Changes to a minibinder against a Sapindales Rf1-like protein

The binder covered a helical surface of the mitochondrial-like protein Rf1 from Sapindales, where nonpolar side chains lay among acidic and basic ones. All structures and binding outcomes here were computed, not measured.

Target sequence: MANGNREFGVVCKPNTVTYNTIIDGLCKEGFVDKAKELFLQMKDENINPNVVTYNSLIHGFCYANDGNEAEYLFIEMMDRGLQSDVVTFNVIMDELCKNRKMDEATRLLDLMIQGGVRPDAFVHNPLIDGFDRAMKIFFFYGE

Starting binder sequence: MSREERRKKARFDKNYAKAMRYARTDEDRAELDAIRDRAIRDGAKLGLIIDVMLVTNRLKAAQ

The 63-residue starting binder met the target through helices 1 and 3. Each trial changed the binder and was compared with the baseline, the best design up to that point.

1. With methionine in place of Arg7, glycine in place of Arg11 and lysine in place of Leu54, the binder was predicted to bind worse. On helix 1, Arg7 and Arg11 had formed salt bridges with target Glu69 and Asp79, respectively; on helix 3, Leu54 had rested against target Asp110, Leu111 and Gln114. The variant could not be placed reliably. Losing the charge pairs may have mattered, but no change was isolated.

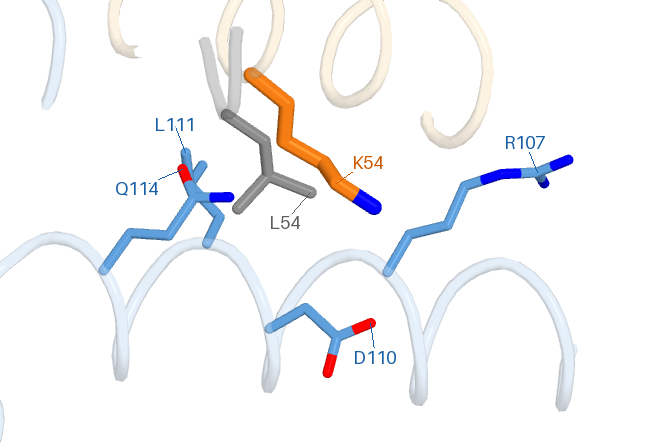
Lysine (orange) in place of binder Leu54 (gray), with target Arg107, Asp110, Leu111 and Gln114 (blue). Only one of the repeated predictions is pictured each time, with dashes for its possible hydrogen bonds; only those that persist from model to model count as bonds in the text.

2. When histidine in place of Arg7, leucine in place of Arg11 and serine in place of Met53 were introduced, the modelled complex was about as tight as before. Both arginine salt bridges disappeared, and His7 only grazed the target. However, Leu11 lay against target Tyr72, Ile75 and Glu76, Ser53 hydrogen-bonded to target Asp79, and the binder backbone gained hydrogen bonds to Tyr72. These gains perhaps offset the losses. The starting design remained the baseline.

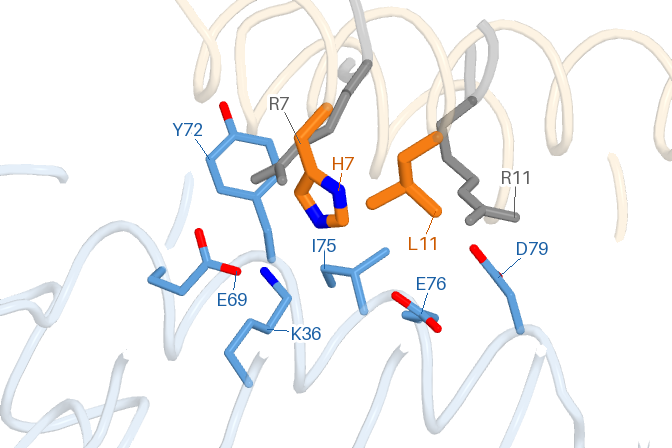
Leucine in place of binder Arg11 and histidine in place of Arg7, with target Glu69, Tyr72, Glu76 and Asp79.

3. With serine in place of Asp51, predicted binding was poorer. This helix 3 aspartate had formed a salt bridge with target Arg107, and without it no dependable binding arrangement emerged. A short, neutral serine presumably could not replace that attraction.

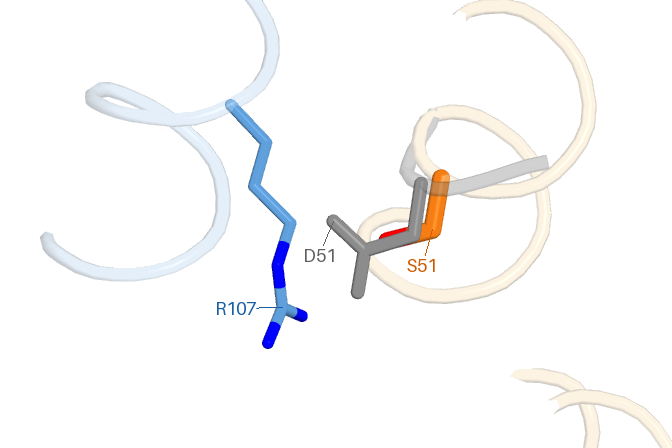
Serine in place of binder Asp51, with target Arg107.

4. The variant with lysine in place of Asn57 showed essentially unchanged computed binding. On helix 3, Asn57 had only brushed target Leu111 and Gln114. Lysine settled against Leu111, while binder Leu54 lost contact with Gln114, an apparently even exchange that was not kept.

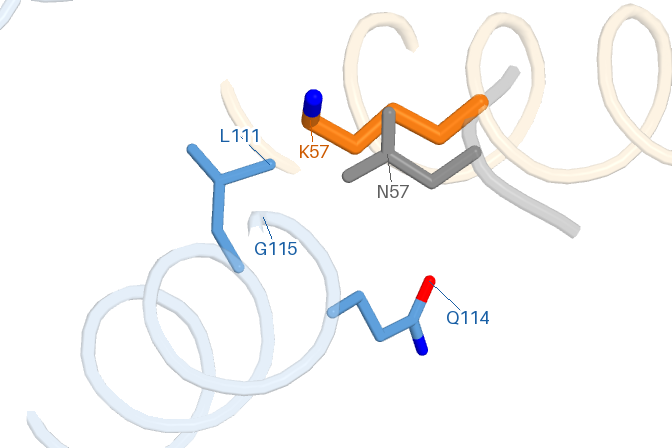
Lysine in place of binder Asn57, with target Leu111, Gln114 and Gly115.

5. Aspartate in place of Glu4, asparagine in place of Arg11 and methionine in place of Ile49 together greatly stabilized the predicted complex. Glu4 had touched target Asn68, whereas Asp4 formed a salt bridge with target Lys36, despite lying near the target's acidic Glu69. Asn11 exchanged arginine's packing and Asp79 salt bridge for a hydrogen bond to target Tyr72. Met49, like isoleucine, lay against target Ile75. Binder Arg3 also gained contacts with target Leu40 and Asp44, while helix 3 lost some packing. Helix 1 may have seated better, though no single change could be credited. All three entered the baseline.

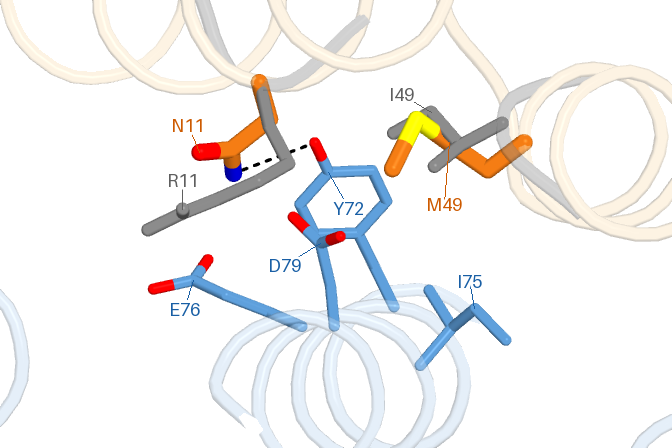
Asparagine in place of binder Arg11 and methionine in place of Ile49, with target Tyr72, Ile75, Glu76 and Asp79 and the old binder laid onto the new pose.

6. Predicted affinity improved with glutamine in place of Leu54. Leucine had packed against target Arg107, Asp110 and Leu111. Glutamine still touched Arg107 and Leu111 and added a hydrogen bond to the arginine, suggesting that an amide suited this partly charged patch. Binder Leu46 and Met49 also gained contact with target Tyr72. The change was carried forward.

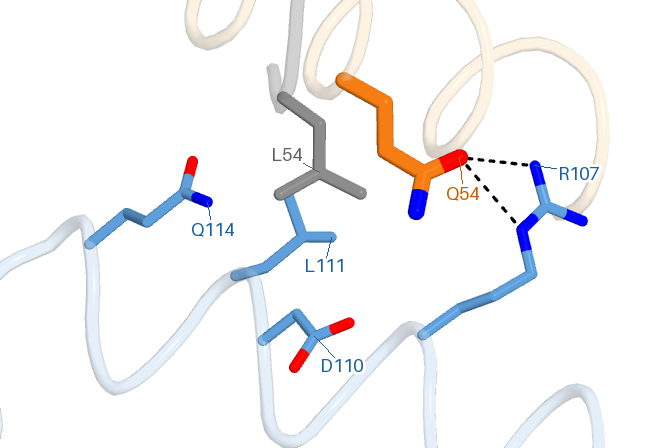
Glutamine in place of binder Leu54, with target Arg107, Asp110, Leu111 and Gln114.

7. With phenylalanine in place of Asp4, the binder was predicted to bind far worse. The change removed the carboxylate paired with target Lys36, and the binder's position became uncertain. A bulky, uncharged ring was probably a poor match for the charged surface around target Lys36 and Glu69.

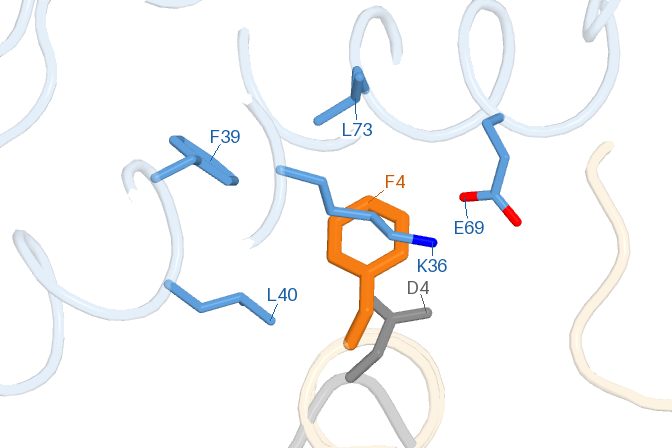
Phenylalanine in place of binder Asp4, with target Lys36, Phe39, Leu40, Glu69 and Leu73.

8. When leucine was introduced in place of Ile50, the modelled complex was hardly different in strength. This helix 3 position kept its contacts with target Ile75 and Arg107, although both it and binder Gln54 lost touch with target Leu111. The site seemed to tolerate either nonpolar isomer, and the baseline retained isoleucine.

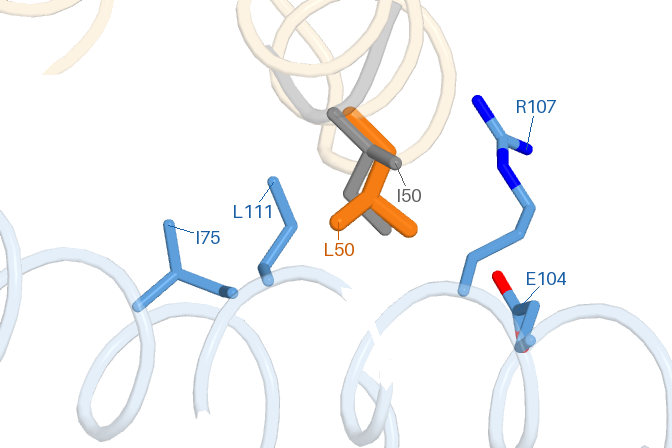
Leucine in place of binder Ile50, with target Ile75, Glu104, Arg107 and Leu111.

9. With glutamine in place of Asp4, alanine in place of Arg7 and glutamine in place of Met53, binding was expected to be much poorer. Asp4 had paired with target Lys36, and Met53 had covered target Ile75 and Leu111. Arg7 had bridged target Glu69 and Glu76 while lying against Phe39, Leu40 and Tyr72. No trustworthy pose remained, plausibly because the salt bridges were gone, though the three effects could not be separated.

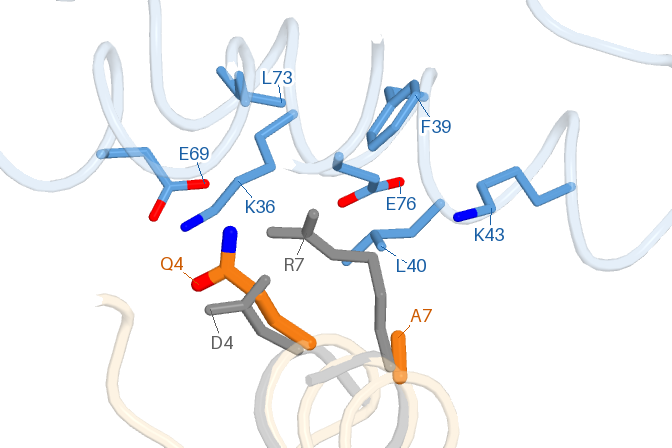
Alanine in place of binder Arg7 and glutamine in place of Asp4, laid onto the earlier pose, with target Lys36, Phe39, Leu40, Glu69 and Glu76.

10. The variant with glutamine in place of Asn57 showed about the same predicted binding. In this baseline, Asn57 both touched and hydrogen-bonded to target Gln114. The longer amide kept only the packing, which suggested that the hydrogen bond contributed little. Asparagine stayed.

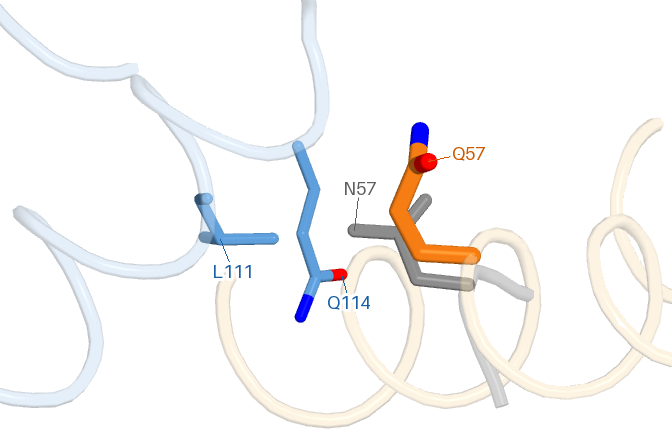
Glutamine in place of binder Asn57, with target Leu111 and Gln114.

11. Glutamate in place of Arg3, glutamate in place of Ala44 and threonine in place of Asp51 strongly destabilized the computed complex. Arg3 and Asp51 had formed salt bridges with target Asp44 and Arg107, respectively, while Ala44, in a binder loop, had scarcely reached target Tyr72. The variant had no well-defined placement. Losing both pairs and putting an acid near target Asp44 were plausible causes, with each change's share unknown.

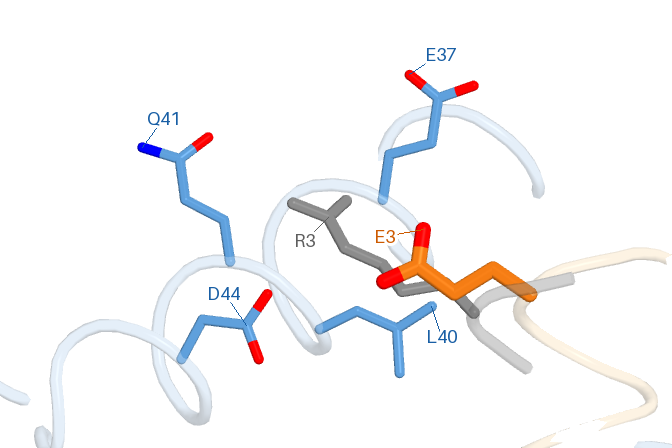
Glutamate in place of binder Arg3, with target Glu37, Leu40, Gln41 and Asp44.

12. Predicted affinity was reduced with glutamate in place of Asp51. Although still negative, Glu51 made no consistent target contact, and both the salt bridge to target Arg107 and binder Gln54's hydrogen bond to it disappeared. Together with the serine result, this implied that length mattered here as well as charge.

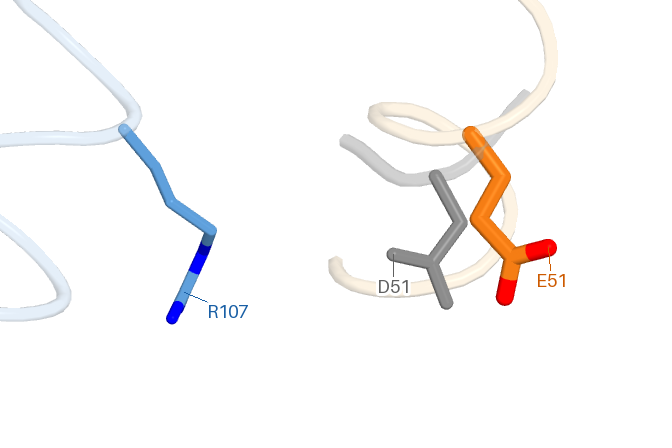
Glutamate in place of binder Asp51, with target Arg107.

13. With lysine in place of Gln54, the binder was predicted to bind less well. Glutamine had hydrogen-bonded to target Arg107, whereas lysine merely skimmed that patch, and binder Asp51 lost its salt bridge too. A positive charge beside Arg107 probably disturbed both interactions, outweighing a new pairing of binder Arg3 with target Glu37.

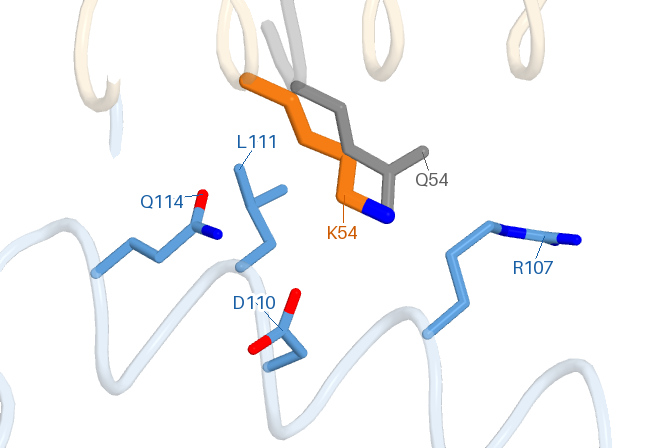
Lysine in place of binder Gln54, with target Arg107, Asp110, Leu111 and Gln114.

14. When glutamate was introduced in place of Lys8, the modelled complex was far weaker. On helix 1, Lys8 had paired with target Glu69 and leaned on Tyr72, despite the target's nearby Lys36. The variant could not be positioned with confidence. Reversing the charge likely turned attraction to Glu69 into repulsion, with binder Asp4 already close by.

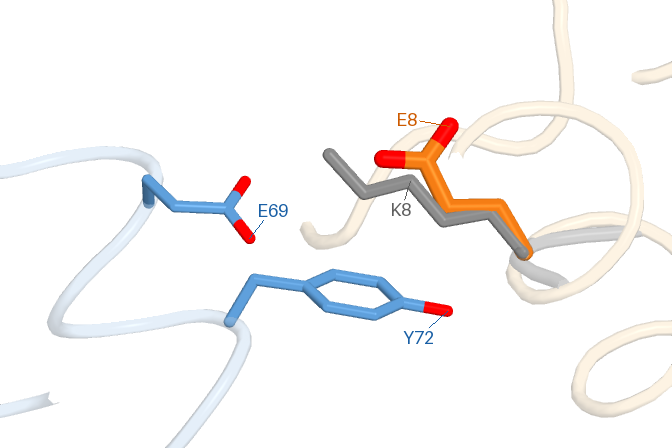
Glutamate in place of binder Lys8, laid onto the earlier pose, with target Glu69 and Tyr72.

15. With histidine in place of Asn11, binding was expected to be far poorer. Asparagine had hydrogen-bonded to target Tyr72 and Glu76; histidine pressed against these and Asp79 without either bond. Binder Leu46 and Met49 lost contact with Tyr72, as did Arg7 with target Phe39. The larger ring may have unsettled both helices, despite a new backbone hydrogen bond from binder Gly47 to target Glu104.

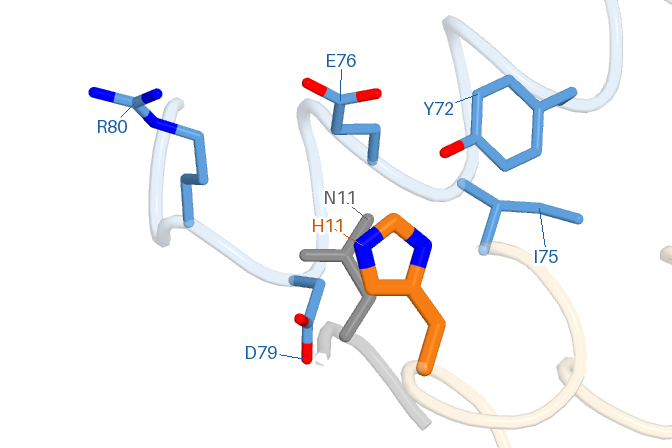
Histidine in place of binder Asn11, with target Tyr72, Ile75, Glu76 and Asp79.

16. The variant with asparagine in place of Leu46 showed better predicted binding. On helix 3, asparagine preserved leucine's contacts with target Glu71, Tyr72 and Ile75 and added hydrogen bonds to Glu71 and the backbone of target Asn68. Its amide apparently satisfied polar groups that leucine could not. Binder Ile50 also reached target Leu108, and binder Met53 reached target Asp79. The change was kept.

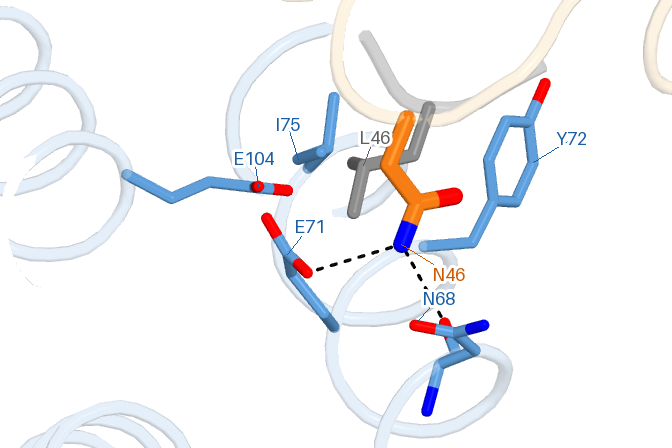
Asparagine in place of binder Leu46, with target Asn68, Glu71, Tyr72 and Ile75.

The best design overall carried Asp4, Asn11, Asn46, Met49 and Gln54, from trials 5, 6 and 16. It was predicted to bind far better than the starting design, with a confidently modelled interface.

Final binder sequence: MSRDERRKKANFDKNYAKAMRYARTDEDRAELDAIRDRAIRDGAKNGLMIDVMQVTNRLKAAQ

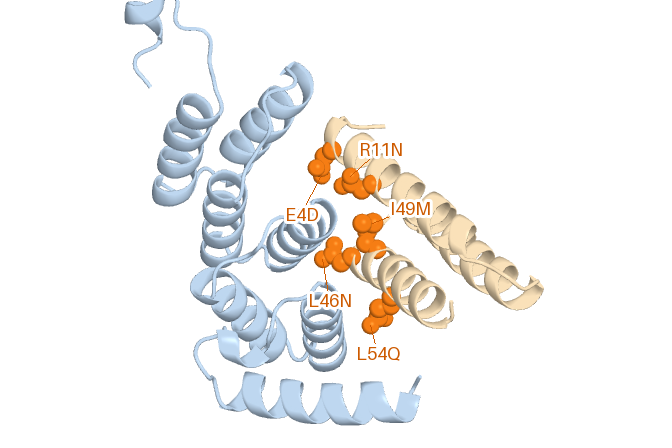
The whole final complex, with the target pale blue, the binder pale orange and the side chains that differ from the start as orange spheres.

On binder helix 1, the predictions favored complementary charges: Asp4 for target Lys36 and Lys8 for target Glu69. Binder Arg3 paired with target Asp44, and Arg7 with target Glu69 and Glu76, though neither arginine was changed alone. Binder position 11 did best with a small amide that hydrogen-bonded to target Tyr72 and Glu76.

On helix 3, the favored design had nonpolar residues at 49, 50 and 53 over target Tyr72, Ile75, Leu108 and Leu111. Polar side chains flanked them: binder Asn46 for target Asn68 and Glu71, and binder Asp51 and Gln54 for target Arg107. Binder position 57 tolerated both alternatives tried. The predictions argued against phenylalanine at 4, an acid at 8, histidine at 11, a neutral or longer side chain at 51, and lysine at 54.